Biochemist: The target is a YlxP-like protein from Nitrospinota, and its site combines helices with neighbouring loops and strands. The binder is an antibody Fv, numbered sequentially along each chain.

Target: MKVGCCAIKLFLHGNESLKGKRKIIRAIKDRVKNKFNISISEVGDQDVHQSIHLGIAAVSGDGPYVEGLMQQVVNFIDQMHLAEMTDYQIEVLNLGKG

Starting Fv: VH: QVQLVQSGAEVKKPGSSVKVSCKASGYTSGYAYFSWVRQAPGQGLEWIGGIFLAYDRPNYNAKFQGRVTITVDKSTTTAYMELSSLRSEDTAVYFCARDDWGTDFFGMDVWGQGTTVTVSS VL: DIQMTQSPSSLSASVGDRVTITCKASQSISNFLAWYQQKPGKAPKFLIYAADSLESGVPDRFSGSGSGTDFTLTISSLQPEDFATYFCQQNNNAPETFGQGTKLEIK

Co-folded model of the target and the binder:
């Protein structure tokens, strides 16, 4: 079993409220879930109103497929222009015995 | 109280360009989003694109991609929309509107007065 | 693109009537739905955000409901100043899209 994992960091220029941050996170999560069959959650920086840290995961039997899927989601989030993507990291984990 | 004041009406020839300005006065949060929306005579509302005040990457409706440029001048809190290669079907009232992503709102809560652009040969 | 379809496209009603306008999205937009009122020669006026939340200063005779794809705007007791065109708008996905409008006229 292959697990695609991605961590994404976003920066909210000029945002001064956690309510505004939550609105932006909800818009990103809803749009991603509407287009892709993946798991997405906020995984850090919950109390930092200008910083968003997202975690994304999907499973497949095909490592190149799940890696490509992670990159497609990264590109999709970046092209929303809701926040500046300052970093992302994709890993593919092999779980289970062959 | 935020107010949006737009530049005046324009009469243009086909093939030319128009640049509409939208000046915000009053308090504007750093995560304010300025949208451009047009309304042809007797028609509904059509979103053209938008830009955050603090984040200089515009979004465009694909219908206008390649013909529209949206910018903002932070020092004057003024948004601009330039539409090139004008056609008669671009005749419309062009609105700017603010959607403040730093709040709970999910919509354009402040609108400019509109700018009539007439494209005629 | 997400299509927003309003129903009806026009409506005649009398002062005091209860009026319901519907808006249907071509795919789920969660609650990212706003309602606007527009009078001739004027910019749209913001009424409702997040499908069911009234903007400050909007009379409580206006209400919104819905989630996902099906949304309604209700005016519980129509007043003379409510005769206008009403638009729904989704902000879930770019491009942001509006319904075609519902013109509310005096009977």
């Amino acid at each position: 079993m292959k697990v695609g994992c991605c961590a994404i960091k976003l920066f909210l220029h000029g945002n001064e409220s956690l309510k505004g941050k939550r609105k932006i996170i909800r818009a990103i999560k809803d749009r991603v879930k509407n287009k892709f069959n993946i798991s997405i959650s906020e995984v850090g920086d919950q109390d930092v109103h200008q910083s968003i840290h997202l975690g994304i995961a999907a499973v497949s039997g095909d490592g190149p497929y799940v890696e490509g899927l992670m990159q497609q989601v990264v590109n999709f989030i970046d092209q929303m222009h809701l926040a500046e993507m300052t970093d992302y990291q994709i890993e593919v984990l092999n779980l289970g015995k062959g | 109280q935020v107010q949006l004041v737009q530049s005046g009406a324009e009469v243009k020839k086909p093939g030319s360009s128009v640049k509409v300005s939208c000046k915000a006065s009053g308090y504007t949060s750093g995560y304010a989003y300025f949208s451009w929306v047009r309304q042809a005579p007797g028609q509904g509302l059509e979103w053209i694109g938008g830009i955050f005040l603090a984040y200089d990457r515009p979004n465009y409706n694909a219908k206008f991609q390649g013909r529209v440029t949206i910018t903002v001048d932070k020092s004057t809190t003024t948004a601009y929309m330039e539409l090139s290669s004008l056609r008669s079907e671009d005749t419309a009232v062009y609105f700017c509107a603010r959607d403040d992503w730093g709040t709970d709102f999910f919509g354009m809560d402040v609108w400019g007065q509109g700018t009539t652009v007439t494209v005629s040969s | 693109d997400i299509q927003m379809t309003q129903s009806p496209s026009s409506l005649s009603a009398s002062v005091g009537d209860r009026v319901t306008i519907t808006c249907k999205a071509s795919q789920s937009i969660s609650n990212f739905l706003a309602w606007y009122q527009q009078k001739p020669g004027k910019a749209p006026k913001f009424l409702i955000y997040a499908a069911d939340s009234l903007e400050s200063g909007v009379p409580d005779r206006f209400s919104g409901s819905g989630s996902g794809t099906d949304f309604t705007l209700t005016i519980s007791s129509l007043q003379p100043e409510d005769f206008a065109t009403y638009f729904c708008q989704q902000n879930n996905n770019a491009p942001e899209t509006f319904g075609q409008g519902t013109k509310l006229e005096i009977k």

Structural biologist: The heavy chain meets the target around H13, K23 and H81, and the light chain runs from target R26 to N34. All structures and binding outcomes here are computed predictions, not assay measurements.

Biochemist: What does heavy-chain F52I+N59Y do?

Structural biologist: F52 rests on target L82, and N59 hydrogen-bonds to target H81. The mutant scores below the start, which remains the parent sequence. No reliable pose emerges, and neither substitution can be singled out.

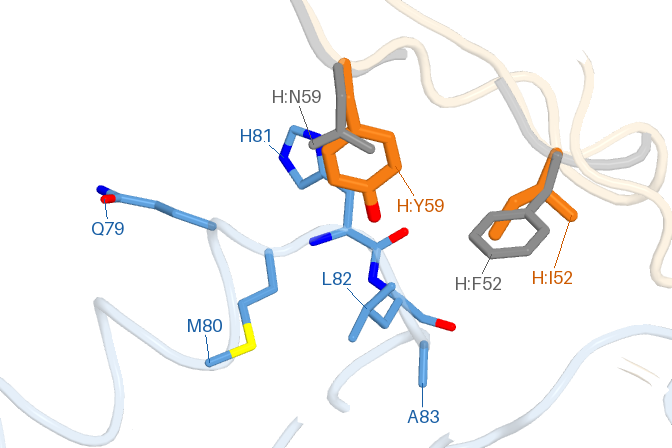
Heavy-chain F52I+N59Y overlaid on the parent pose near target H81 and L82, with old side chains gray, new ones orange and target residues blue. Only one of the repeated predictions is pictured each time, with dashes for its possible hydrogen bonds; some don't hold up in repeat predictions, and the text doesn't count them.

Biochemist: And heavy-chain Y55F + light-chain N92F?

Structural biologist: Y55 contacts target H13, H81, A83 and E84, hydrogen-bonding to the A83 backbone; N92 bonds through its backbone to target R31. The predicted effect is positive, and both join the parent sequence. F55 loses its hydrogen bond but reaches target L82, while F92 adds packing against target D30 and N34. Extra buried surface may outweigh a net loss of hydrogen bonds.

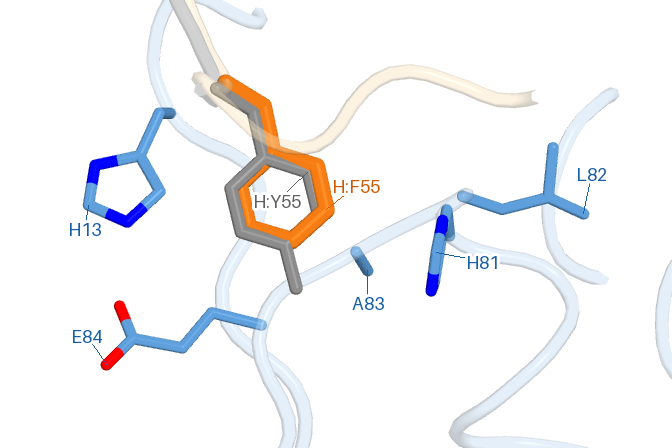
Heavy-chain Y55F beside target H13, H81, A83 and E84.

Biochemist: What about heavy-chain F52L+G102S?

Structural biologist: F52 lies against target L82, and the G102 backbone bonds to target S17. This scores above the parent sequence, so both are kept. L52 only grazes L82, S102 keeps the bond, and the heavy-chain W101 and T103 backbones gain bonds to target K23. Their loop may seat better, through either substitution.

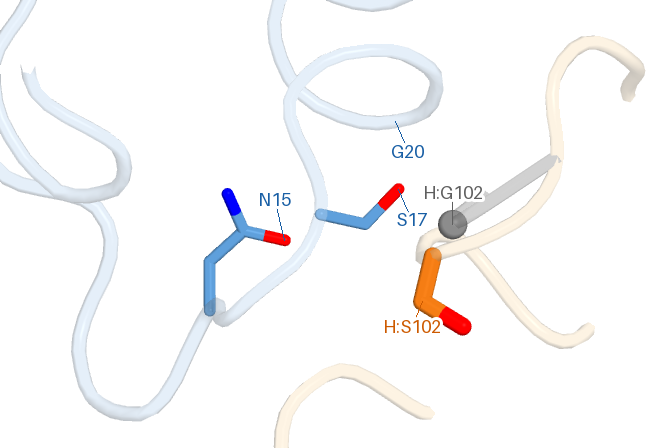
Heavy-chain G102S near target N15, S17 and G20.

Biochemist: How does heavy-chain L52V fare?

Structural biologist: L52 has only marginal contact with target L82. The mutant scores far below the parent sequence. Valine brushes target H81 instead, which hardly explains the drop; branching next to the backbone may fit poorly here.

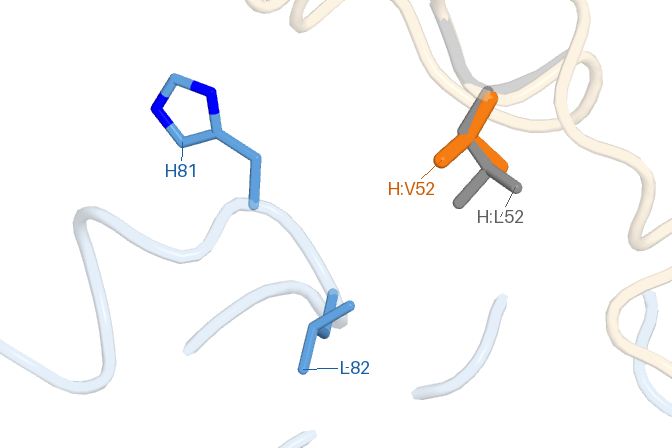
Heavy-chain L52V beside target H81 and L82.

Biochemist: And heavy-chain F105S?

Structural biologist: F105 hydrogen-bonds to target K23 through its backbone. The predicted effect is strongly negative, with no dependable pose. Serine could make the same bond, so the ring probably supports the loop's shape.

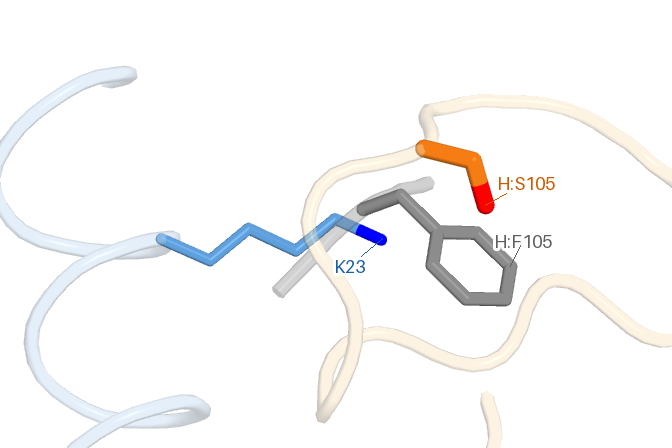
Heavy-chain F105S with target K23.

Biochemist: What happens with heavy-chain P58S+F106D?

Structural biologist: P58 skims target H81, while F106 covers target K23, I24 and A27. The pair scores far below the parent sequence, and its placement is uncertain. Putting a charge on that largely nonpolar patch is plausibly costly, though losing proline may contribute.

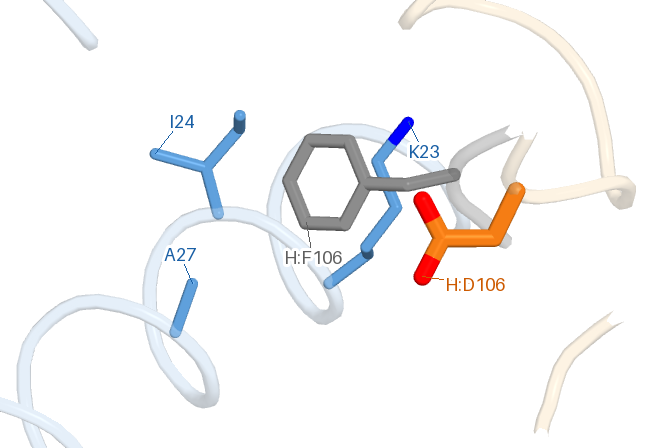
Heavy-chain F106D overlaid on the parent pose by target K23, I24 and A27.

Biochemist: And heavy-chain R57S+N59Y?

Structural biologist: Both old residues contact target H81, and R57 forms a salt bridge with target D78. The predicted effect is large and negative. No trustworthy pose remains; lost arginine contacts or crowding by tyrosine could be responsible.

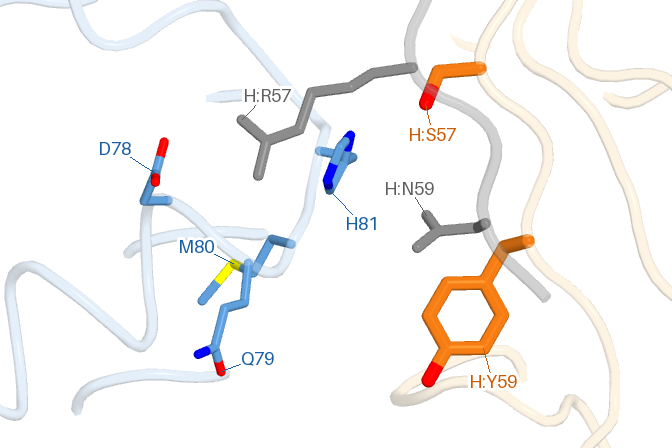
Heavy-chain R57S+N59Y near target D78 and H81.

Biochemist: What does light-chain N93F change?

Structural biologist: N93 touches and hydrogen-bonds to target R31. The mutant scores about level with the parent sequence and is not kept. Phenylalanine lies against target R31, N34 and F76, perhaps just repaying the lost bond.

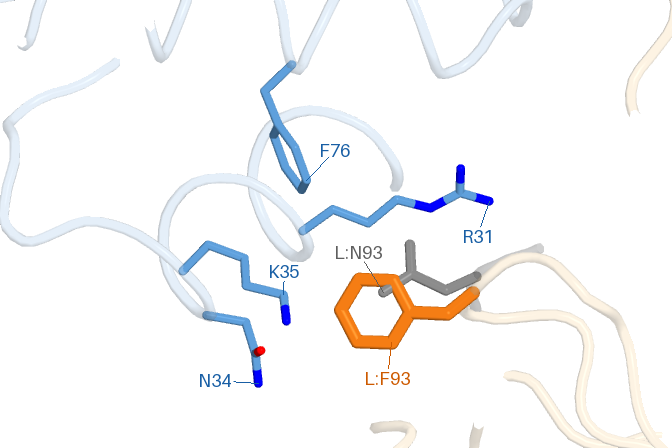
Light-chain N93F among target R31, N34 and F76.

Biochemist: How about light-chain S30D+N31E?

Structural biologist: S30 sits at the fringe of target R26 and D30, and N31 hydrogen-bonds to that arginine. This scores far below the parent sequence, without a convincing pose. Repulsion from target D30 may outweigh any attraction to R26.

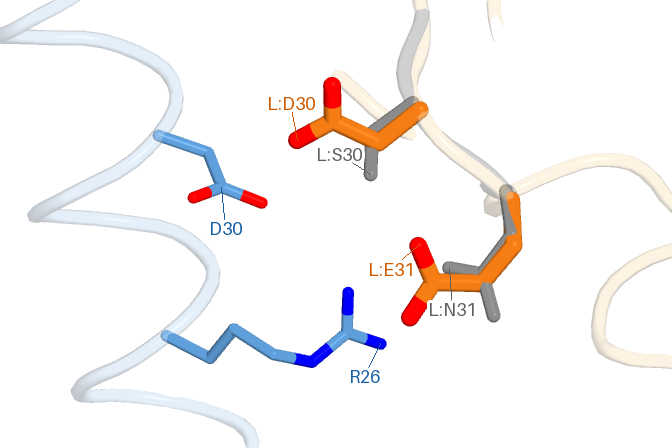
Light-chain S30D+N31E overlaid on the parent pose near target R26 and D30.

Biochemist: And light-chain N91T?

Structural biologist: N91 scarcely reaches target R31. The predicted effect is neutral, and the parent sequence stands. Threonine is similarly peripheral, suggesting that neither side chain contributes much.

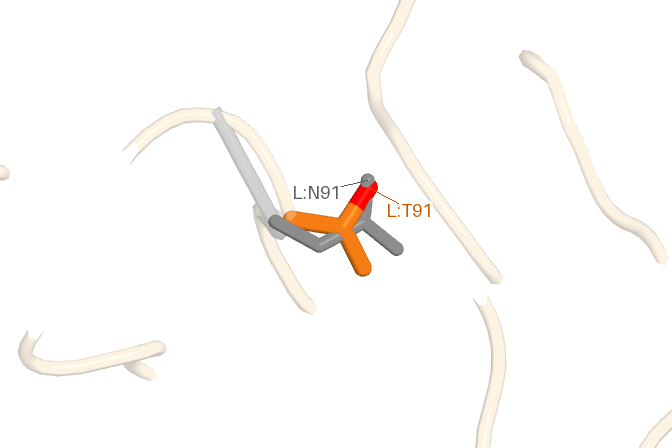
Light-chain N91T, with no target residue close enough to draw.

Biochemist: What about light-chain F32Y?

Structural biologist: F32 rests on target R26 and A27. The mutant scores above the parent sequence and replaces it. Tyrosine contacts target A27 and D30 and hydrogen-bonds to the latter, although light-chain N31 loses its bond to target R26. The hydroxyl likely gives the carboxylate a partner while the ring still covers the helix.

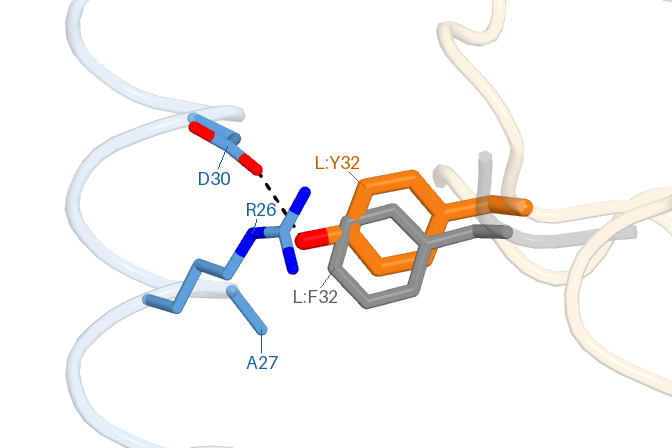
Light-chain F32Y beside target R26, A27 and D30.

Biochemist: And heavy-chain F105Y + light-chain Y32R?

Structural biologist: F105 makes its backbone bond to target K23, and Y32 engages target A27 and D30. The predicted effect is sharply negative, leaving the pose unresolved. Arginine may be a poor replacement for a ring even beside an acid, or the new hydroxyl may disturb the heavy-chain loop.

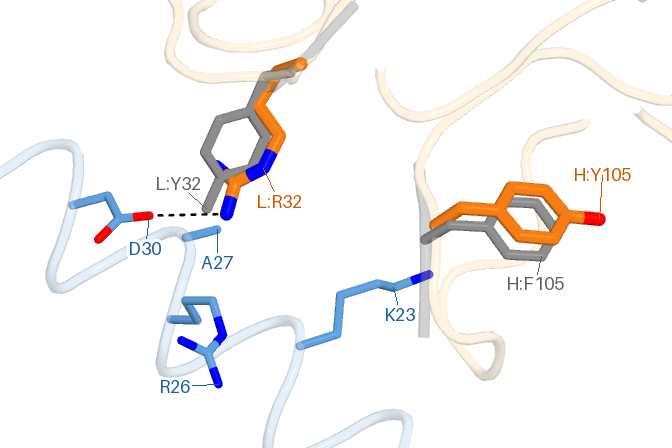
Heavy-chain F105Y + light-chain Y32R near target K23, A27 and D30.

Biochemist: How does heavy-chain R57N+F106E do?

Structural biologist: R57 contacts target H81, and F106 spans target K23, I24 and A27. It scores far below the parent sequence and cannot be placed reliably. Again an acid seems ill-suited to replace F106, though the arginine substitution confounds that reading.

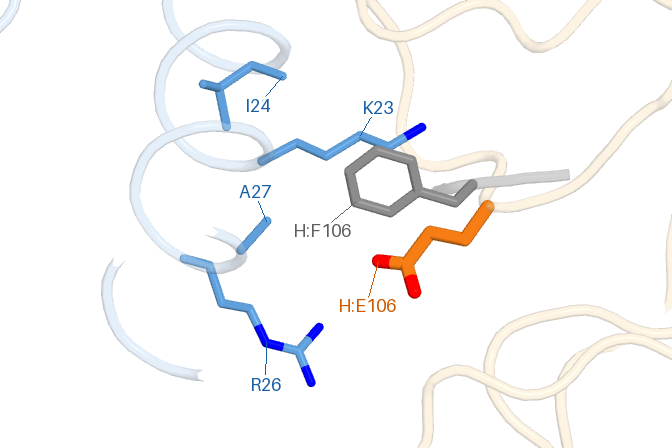
Heavy-chain F106E by target K23, I24 and A27.

Biochemist: And heavy-chain L52W+F55W?

Structural biologist: L52 grazes target H81 and L82; F55 lies on target H81, A83 and E84. The predicted effect is strongly negative. W52 bonds to the H81 backbone and W55 reaches target H13, but heavy-chain R57 loses its backbone bond to H81. Two bulky rings may strain the loop despite their added contacts.

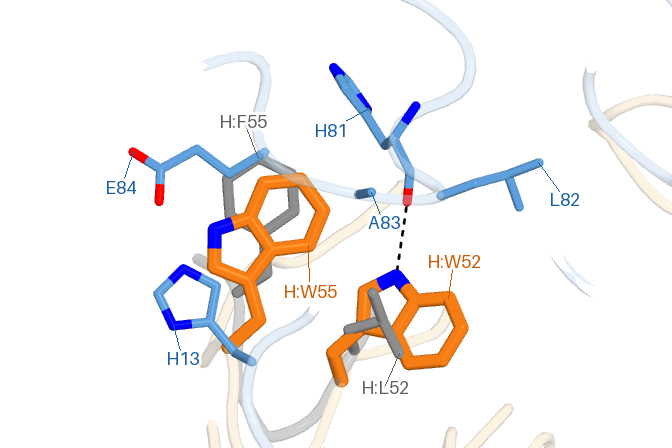
Heavy-chain L52W+F55W near target H13, H81 and L82.

Biochemist: What comes of heavy-chain F55Y+W101L?

Structural biologist: F55 covers target H81, A83 and E84, and W101 meets target I24 and L82. The mutant scores about the same as the parent sequence, which stays. Y55 touches only E84, and L101 retains just a backbone bond to target K23. New backbone bonds, heavy-chain D100 to target K23 and light-chain N91 to target R31, may compensate.

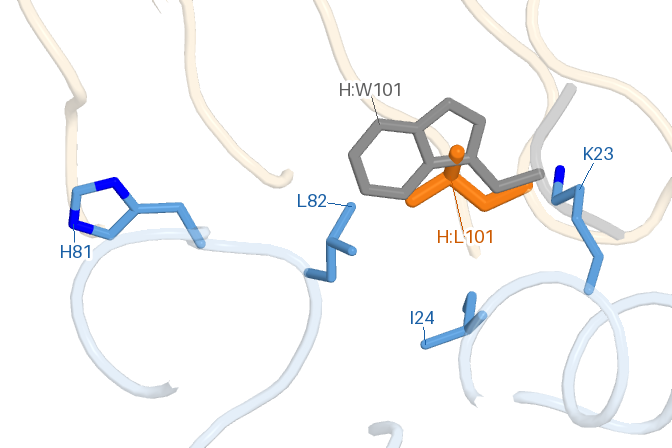
Heavy-chain W101L with target K23, I24 and L82.

Biochemist: And heavy-chain F55Y+S102T?

Structural biologist: F55 has those same contacts, and the S102 backbone bonds to target S17. The predicted effect is negligible, so neither is kept. Y55 loses target H81, while T102 keeps the bond and adds packing against S17, possibly an even trade.

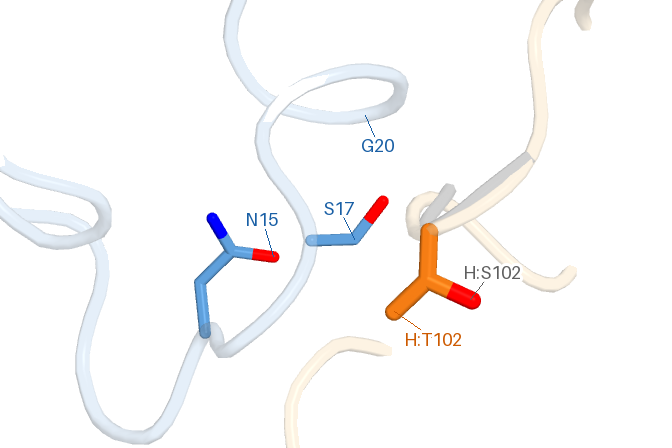
Heavy-chain S102T near target N15, S17 and G20.

Biochemist: What about heavy-chain L52S+F55D?

Structural biologist: L52 brushes target H81 and L82, beside F55 on target H81, A83 and E84. The pair scores far below the parent sequence. Both new residues hydrogen-bond to H81, but the ring's contacts with A83 and E84 vanish, and heavy-chain A54 leaves target H13. Polar bonds apparently cannot replace that packing.

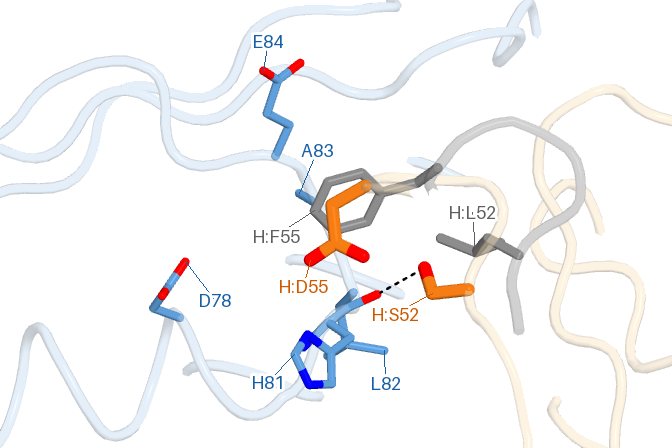
Heavy-chain L52S+F55D around target H81, A83 and E84.

Biochemist: Which design is best overall?

Structural biologist: The one carrying heavy-chain F52L+Y55F+G102S and light-chain F32Y+N92F. It scores far above the start, with a confidently predicted interface.

Its sequence is: VH: QVQLVQSGAEVKKPGSSVKVSCKASGYTSGYAYFSWVRQAPGQGLEWIGGILLAFDRPNYNAKFQGRVTITVDKSTTTAYMELSSLRSEDTAVYFCARDDWSTDFFGMDVWGQGTTVTVSS VL: DIQMTQSPSSLSASVGDRVTITCKASQSISNYLAWYQQKPGKAPKFLIYAADSLESGVPDRFSGSGSGTDFTLTISSLQPEDFATYFCQQNFNAPETFGQGTKLEIK

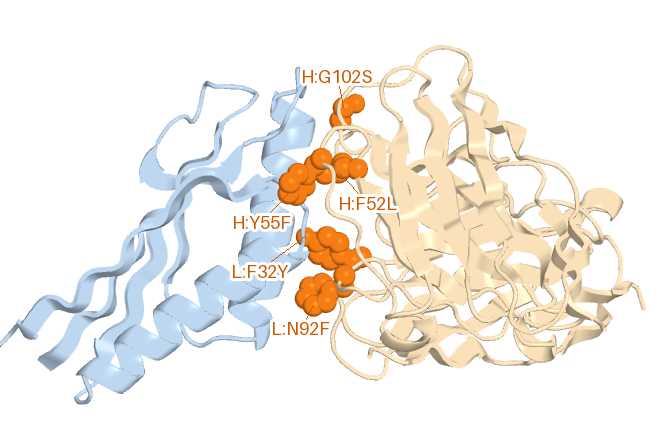
The final complex, with the target pale blue, the binder pale orange and side chains that differ from the start as orange spheres.

Biochemist: So what does this target want from a binder?

Structural biologist: The predictions favor aromatic cover on its helix: light-chain Y32 bonding to target D30, the only gain isolated to one substitution, with light-chain F92 by target N34 and heavy-chain F106 over target I24 and A27. They also favor backbone bonds to target K23 from a heavy-chain loop that retains F105.

Around target H81, they prefer heavy-chain leucine at 52 and phenylalanine or tyrosine at 55, with R57 and N59 retained. Heavy-chain Y31, never varied, spans target L12 to L82.

They disfavor heavy-chain L52V and F105S. On evidence from paired substitutions only, they also discourage very bulky or small polar residues at heavy-chain 52 and 55, tyrosine at heavy-chain 59, acids at heavy-chain 106 or light-chain 30 and 31, and arginine at light-chain 32.